A nanobody against a Dyadobacter lipocalin-like protein

The starting design is a 121-residue nanobody, modelled with all three CDR loops against a lipocalin-like protein from Dyadobacter.

Target: MFGKSSCNIACHVYEVKNEFVMKRLSLAMLLLFIFGQCKKDDPEPLPEIASIVGKWREVAHIRTVGDSTMTQVIPKEYSNVYEFRYDGVFLNERGKVPCCLPPKFFIDGEEFVPKPQAPAELDPLCASTYCAPCPEMRITRPIADVIIIESCGGSGTSYTREE

Starting nanobody: QVQLQESGGGLVQAGGSLRLSCAASGRTFSIYAIGWYRQAPGKERELVATISKRGDTDYADSVRGRFTIARDNAKNTVYLQMNSLNPEDTAVYYCNAVGRAGPLVPAENYWGQGTQVTVSS

Co-folded model of the target and the binder:
Amino acid sequence: MFGKSSCNIACHVYEVKNEFVMKRLSLAMLLLFIFGQCKKDDPEPLPEIASIVGKWREVAHIRTVGDSTMTQVIPKEYSNVYEFRYDGVFLNERGKVPCCLPPKFFIDGEEFVPKPQAPAELDPLCASTYCAPCPEMRITRPIADVIIIESCGGSGTSYTREE
Amino acid sequence: QVQLQESGGGLVQAGGSLRLSCAASGRTFSIYAIGWYRQAPGKERELVATISKRGDTDYADSVRGRFTIARDNAKNTVYLQMNSLNPEDTAVYYCNAVGRAGPLVPAENYWGQGTQVTVSS
Repeated sequence: MFGKSSCNIACHVYEVKNEFVMKRLSLAMLLLFIFGQCKKDDPEPLPEIASIVGKWREVAHIRTVGDSTMTQVIPKEYSNVYEFRYDGVFLNERGKVPCCLPPKFFIDGEEFVPKPQAPAELDPLCASTYCAPCPEMRITRPIADVIIIESCGGSGTSYTREE
Repeated sequence: QVQLQESGGGLVQAGGSLRLSCAASGRTFSIYAIGWYRQAPGKERELVATISKRGDTDYADSVRGRFTIARDNAKNTVYLQMNSLNPEDTAVYYCNAVGRAGPLVPAENYWGQGTQVTVSS
């Protein structure tokens, strides 16, 4: 009496041909969990990036002049969406690394260097893009669904989380 | 640098149709949101239609249902199909492209030279 113990799920799957067996949802749900986990989830985010992983839509340009902050709302039609990937790679809507990124970021004041664990290709557009010198990219999260990305010279952009 | 060239304007009878084109050179069009604006003599330039880089469209109330904006990124071209034209549509039509290559790159804002549309009664 030797069972197919390593194939318990598979053994029950090959018996699913009968309509009566289809009522045993516990077996079907177990199979879905196994397949679903491999297909649906990215790796666990790095701890340093976890709070900002996901997609972010531009909301407003921000410029600080002296002690004043000037805000210009970006209409939705003109907004960009970017993504922080689980490994800290920053991507545009084409799945490419945008132009002019520094090799390291600052996230709420803490230095972070992206650790690519999947392809991270530079956008081909960057061959025709002029990059002014800017040695830093500073990300802050004033509230859970808002980030601000700032560059040199007191300019920045606020973002809201995109679903 | 990106250069925008409008074409397809001209003289048309009321109730007629025109198709404007905006062609870009210099780099891929796919990062830009495109707007069509118009300016009649003695009036402020006004927004007519927009298309986001994702293809989402919006229209001024005065043209909704009569005008259609569409983009062909492979040809670096945006179109404005104008149907049921009336004399109030007479204006110079301008193409505008707005985009940025990344969050640390300044926003780019380009304008074409304009194309005249004249609708006779």

Numbering is sequential along each chain and follows no antibody scheme. CDR1 lies against target Leu125, Ser128 and Thr129. In CDR2, Lys53 and Arg54 form salt bridges with target Glu93. In CDR3, Val98 meets target Tyr78, Arg100 pairs with target Glu58, and Ala101 through Val105 cover a largely nonpolar patch around target Cys99.

All structures here, and every verdict on whether binding rises, falls or holds, are computed rather than measured. Each mutant is made from, and compared with, the best nanobody so far, called the template.

Q: If we make G102R, do we lose predicted affinity?

A: Yes, it falls sharply. Gly102 in CDR3 lightly brushes target Tyr82, Pro98 and Cys99, and the arginine mutant has no reliable placement. There may be too little room for a side chain.

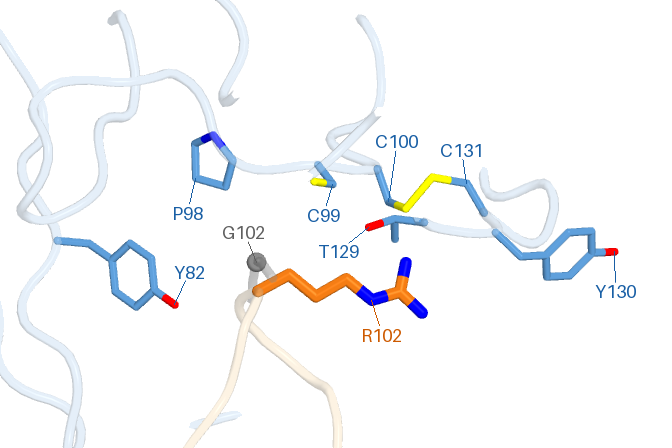
G102R near target Tyr82, Pro98 and Cys99, with the old residue gray, the new one orange and target residues blue. Only one of the repeated predictions is pictured each time, with dashes for its possible hydrogen bonds; the text goes by what most predictions agree on, which may be fewer bonds.

Q: Would the T50I/S52I mutant outcompete the template for the target?

A: No, it is predicted to lose badly. In CDR2, Thr50 grazes target Glu77 and Tyr78, and Ser52 rests against that glutamate. The mutant's position is uncertain; two isoleucines may suit this polar spot less than small hydroxyl side chains.

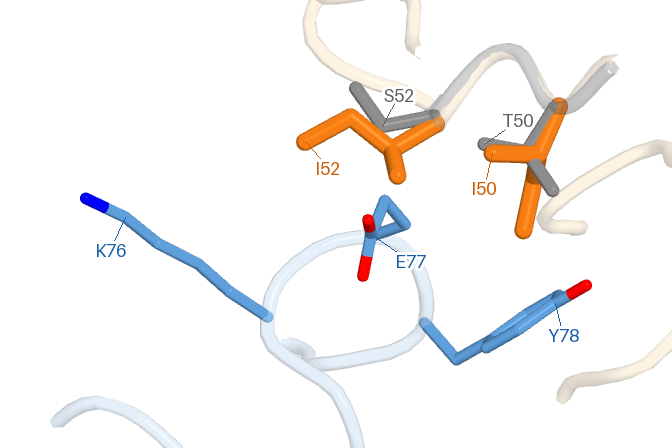
T50I and S52I, overlaid on the template's pose, near target Glu77 and Tyr78.

Q: True or false: relative to the template, S30Y with D58N would favor binding.

A: True, by prediction, and both edits enter the template. In CDR1, Ser30 hardly reaches target Arg94, whereas Tyr30 lies against it and hydrogen-bonds to target Asp123. In CDR2, Asn58 removes a negative charge beside target Glu77. Either or both could explain the gain.

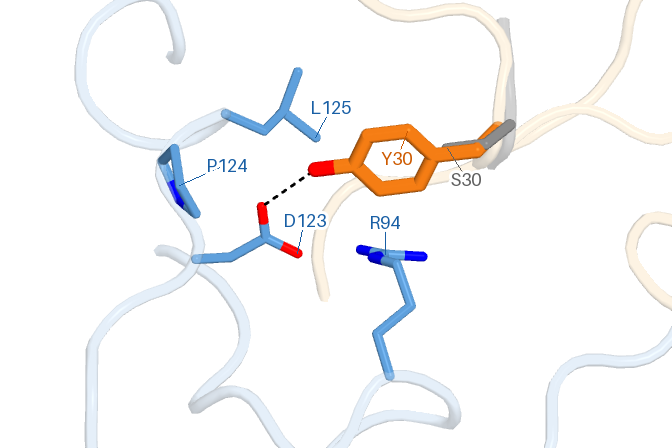
S30Y near target Arg94 and Asp123.

Q: If we make A101G and G102H, do we lose affinity?

A: Yes, predicted affinity drops steeply. Ala101 touches target Cys99, and their backbones share a hydrogen bond. The mutant cannot be placed with confidence, perhaps because glycine loosens the loop or histidine crowds it.

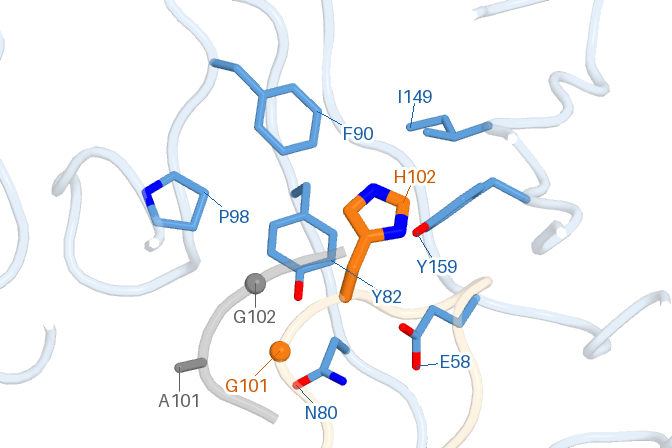
A101G and G102H, overlaid on the template's pose, near target Tyr82, Phe90 and Pro98.

Q: Would the R100K mutant outcompete the template?

A: Plausibly not; they are predicted to be evenly matched, and Arg100 stays. Lysine preserves the salt bridge to target Glu58, though binder Leu104 loses touch with target Ser151. Either positive side chain seems to serve.

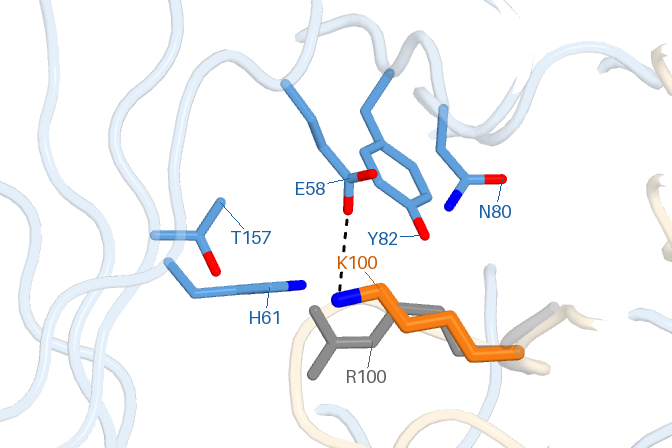
R100K near target Glu58 and His61.

Q: True or false: P103V would favor binding.

A: False; it is predicted to disfavor binding strongly. Pro103 nestles among target Tyr82, Phe90, Pro98 and Leu101, while the mutant finds no convincing fit. Valine is also nonpolar, so proline's ring shape or rigidity probably matters.

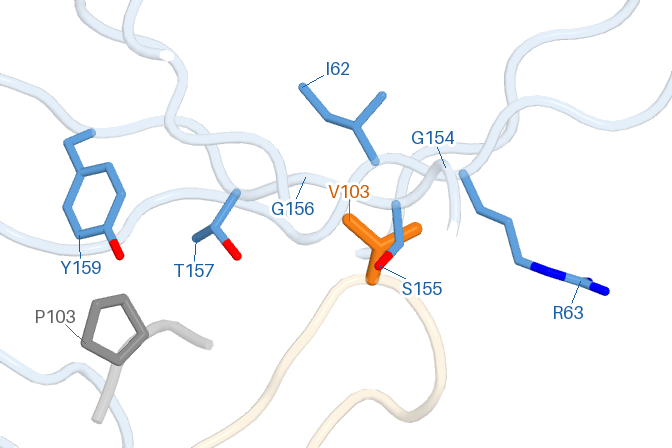
P103V, overlaid on the template's pose, near target Thr157 and Tyr159.

Q: If we make T28G, do we lose affinity?

A: No, we gain predicted affinity, and Gly28 joins the template. Both residues only skim target Leu125. Binder Arg27 trades a hydrogen bond to target Thr129 for one to target Ser128, and binder Asn58 gains one to target Glu77. Glycine may let CDR1 settle more comfortably.

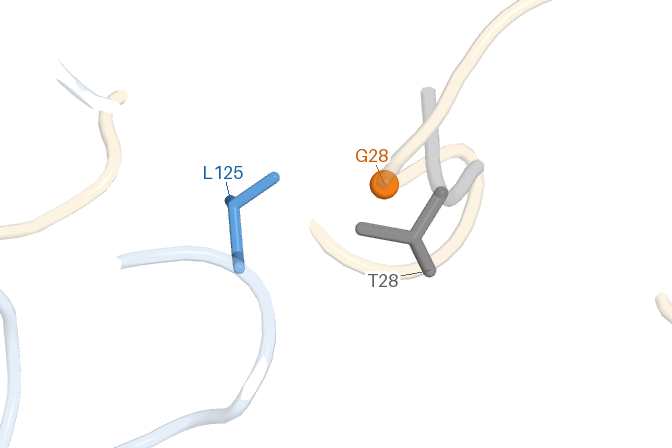
T28G near target Leu125.

Q: Would the A101R/G102H mutant outcompete the template?

A: No, it is expected to lose by a wide margin. Two large side chains replace small residues beside target Cys99, and no dependable arrangement emerges. Crowding by either is plausible.

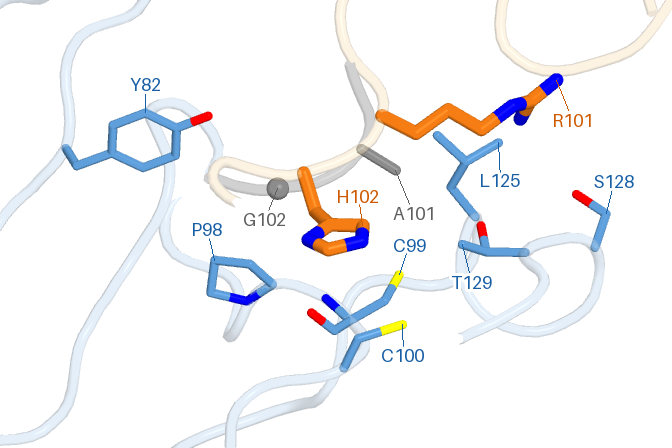
A101R and G102H near target Tyr82, Cys99 and Thr129.

Q: True or false: V98N with G102Y would favor binding.

A: False; computed binding is far weaker, and the mutant's placement is unresolved. Asparagine may lose Val98's nonpolar contact with target Tyr78, and tyrosine may not fit where Gly102 sits.

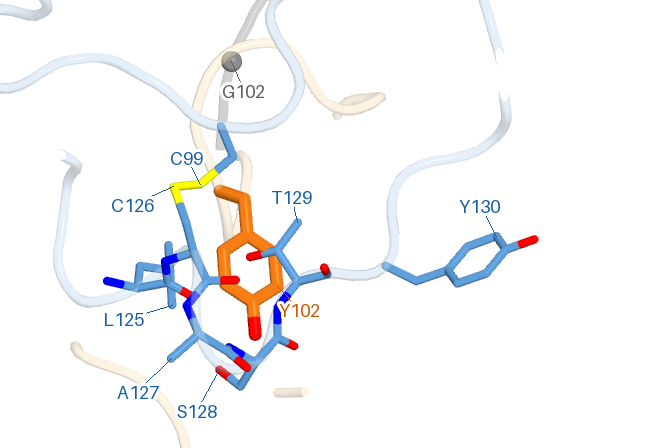
G102Y, overlaid on the template's pose, near target Cys99 and Thr129.

Q: If we make D56N and L104Y, do we lose affinity?

A: Yes, predicted affinity falls. Leu104 touches target Met137 and Ser151. Tyrosine keeps both, spreads to neighbors including target Pro102 and Ile149, and hydrogen-bonds to the backbone of target Glu150. Asn56 loses Asp56's faint contact with target Glu77. These contacts do not explain the decline.

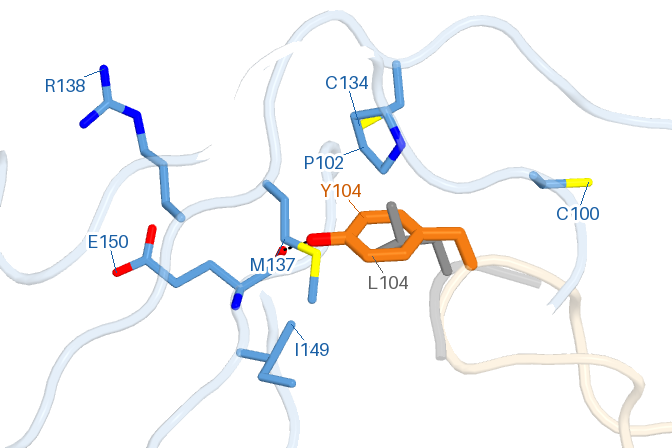
L104Y near target Met137, Ile149 and Glu150.

Q: Would the Y30H/T50Y mutant outcompete the template?

A: No, it is predicted to fall far behind. His30 hydrogen-bonds to target Arg94 but lacks Tyr30's bond to target Asp123. Tyr50 keeps Thr50's contact with target Tyr78 but not with target Glu77. Either loss may contribute.

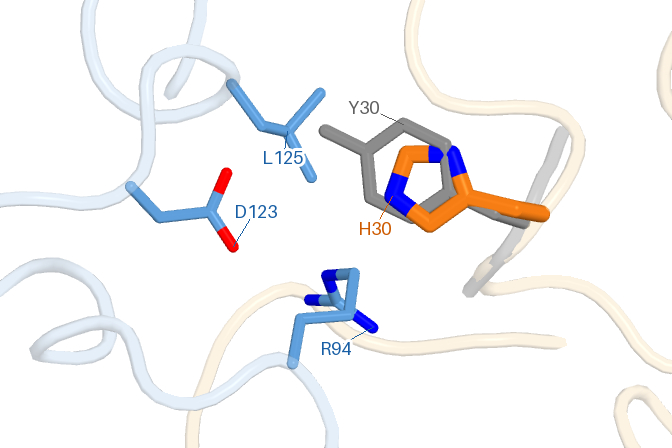
Y30H near target Arg94 and Asp123.

Q: True or false: V98G would favor binding.

A: False; it greatly weakens predicted binding. Glycine gives up most of valine's contact with target Tyr78, which suggests that covering this ring matters. Elsewhere, binder Leu104 leaves target Met137 and Ser151 for target Cys100, and binder Arg54 loses a hydrogen bond to the backbone of target Lys76.

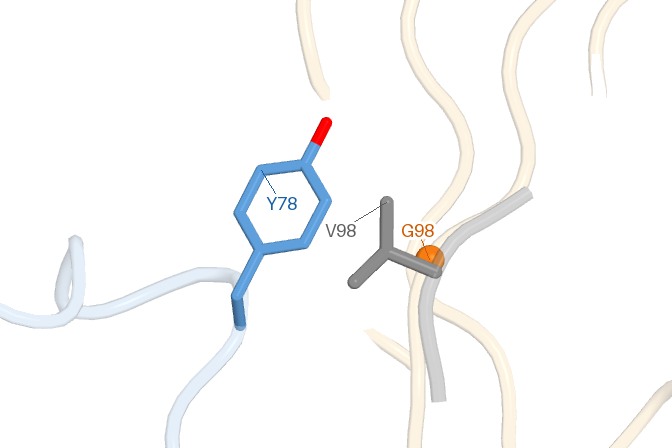
V98G near target Tyr78.

Q: If we make L104I, do we lose affinity?

A: No, predicted affinity is about the same, and Leu104 stays. Isoleucine retains target Met137 and Ser151 and adds target Cys100, while binder Val105 loses target Cys99. The patch appears to accept either aliphatic shape.

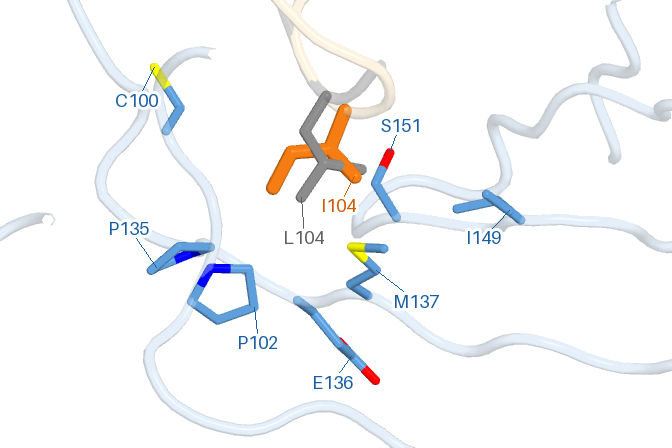
L104I near target Cys100, Met137 and Ser151.

Q: Would the N96L/A101W mutant outcompete the template?

A: No, its modelled binding is much weaker. Asn96 only grazes target Tyr78, while Ala101 sits against target Cys99. The mutant has no trustworthy placement; tryptophan's bulk is a possible cause, but N96L cannot be excluded.

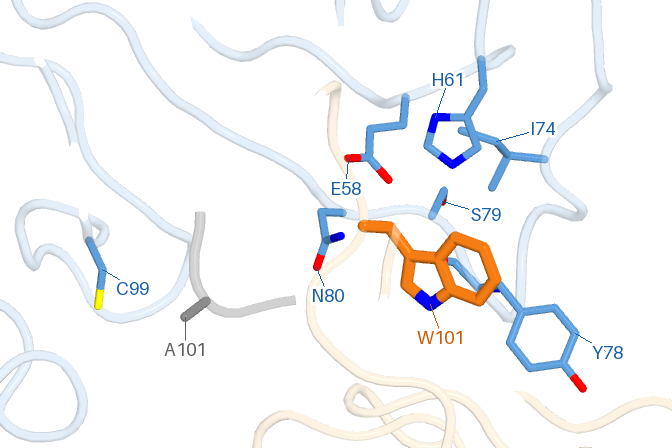
A101W, overlaid on the template's pose, near target Tyr78, Asn80 and Cys99.

Q: True or false: G28P would favor binding.

A: False; it is predicted to disfavor binding. Proline makes fuller contact with target Leu125, and binder Arg27 gains hydrogen bonds to target Thr129 and the backbone of target Ser128. Those gains leave the result unexplained, though glycine's backbone freedom may be worth more.

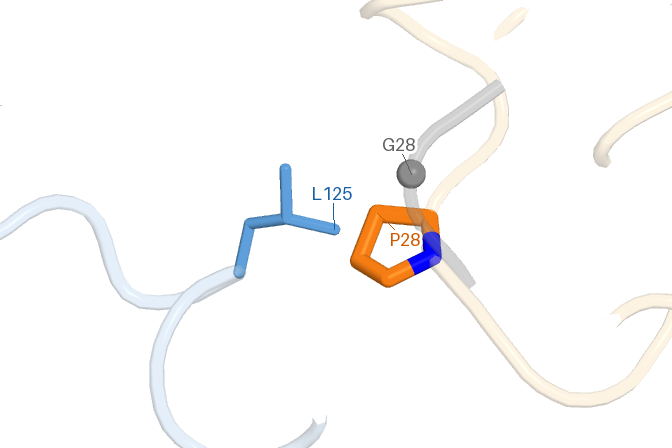
G28P near target Leu125.

Q: If we make R27T and R100M, do we lose affinity?

A: Yes, computed affinity falls. Thr27 still hydrogen-bonds to target Ser128 but lacks arginine's close packing there, and neutral Met100 forfeits the salt bridge to target Glu58. Both losses may count.

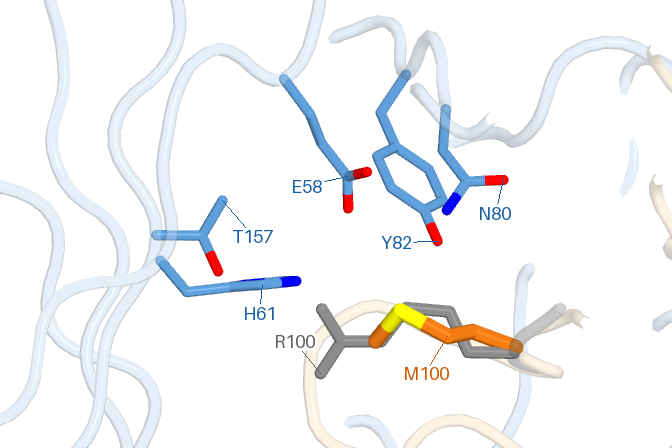
R100M near target Glu58, His61 and Asn80.

Q: Would G102R, made on the current template, outcompete that template?

A: No, it is again predicted to lose heavily. Arginine now reaches target Cys99, Cys100 and Thr129, but the nanobody shifts, and its Arg27, Tyr30 and Arg54 lose hydrogen bonds to target Ser128, Asp123 and Lys76, respectively. Making room apparently disturbs the other loops.

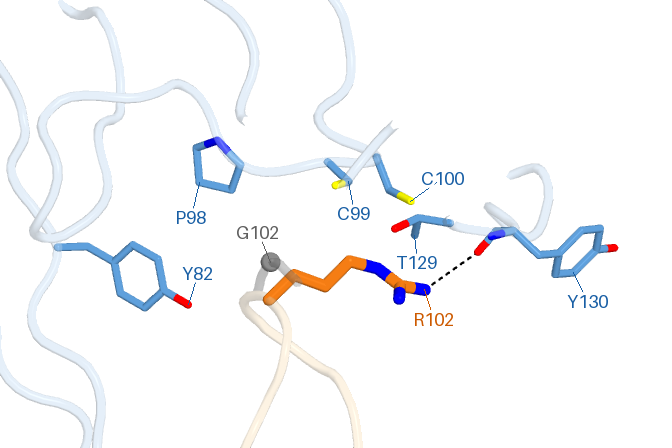
G102R near target Cys99, Cys100 and Thr129.

Q: True or false: N58S with G102E would favor binding.

A: False; predicted binding is far poorer. Ser58 loses Asn58's hydrogen bond to target Glu77. Glu102 bonds to the backbone of target Cys99, seemingly displacing binder Ala101 from it. Binder Tyr30 also loses its bond to target Asp123, although binder Arg100 gains bonds to target His61 and Asn80.

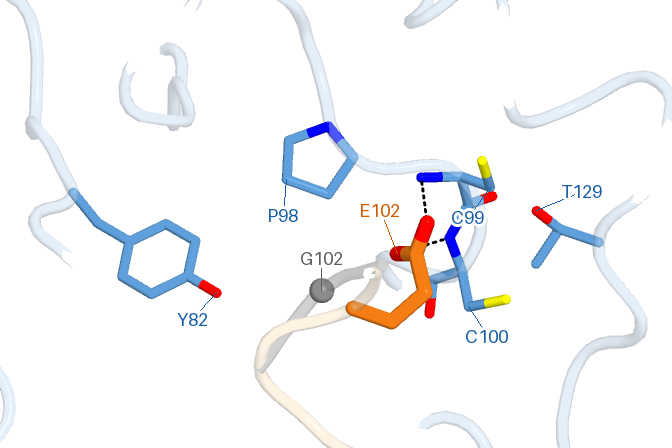
G102E near target Pro98 and Cys99.

The best design overall carries T28G, S30Y and D58N, and is predicted to bind far better than the starting nanobody.

Final nanobody: QVQLQESGGGLVQAGGSLRLSCAASGRGFYIYAIGWYRQAPGKERELVATISKRGDTNYADSVRGRFTIARDNAKNTVYLQMNSLNPEDTAVYYCNAVGRAGPLVPAENYWGQGTQVTVSS

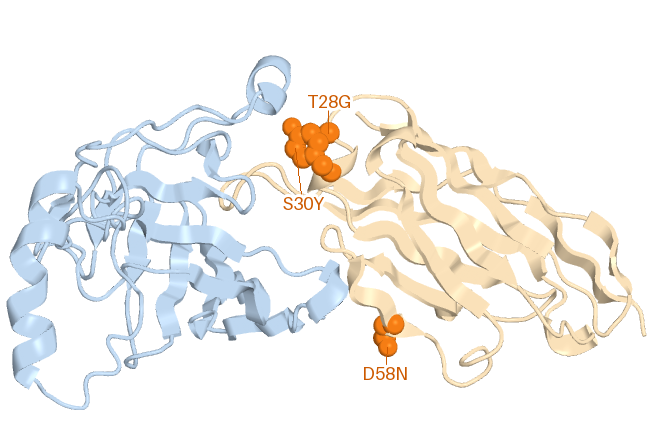
The final complex, with the target pale blue, the nanobody pale orange and the edited positions 28, 30 and 58 as orange spheres.

Against this target, the predictions favor a compact, mostly nonpolar CDR3. That means Val98 against target Tyr78, small Ala101 and Gly102 beside target Cys99, Pro103 against target Tyr82 and Phe90, and leucine or isoleucine at 104 beside target Met137. Arginine or lysine at 100 complements target Glu58.

Around that core, they favor glycine at 28 and the combination of Tyr30, reaching target Arg94 and Asp123, with neutral Asn58 beside target Glu77. Binder Thr50 and Ser52 remain small and polar, while Lys53 and Arg54, never edited, pair with target Glu93.

Above all, the predictions argue against bulk at binder position 102, where every mutant replacing glycine fares far worse. They also disfavor valine at 103, glycine at 98 and proline at 28, and additional contacts alone do not ensure better predicted binding.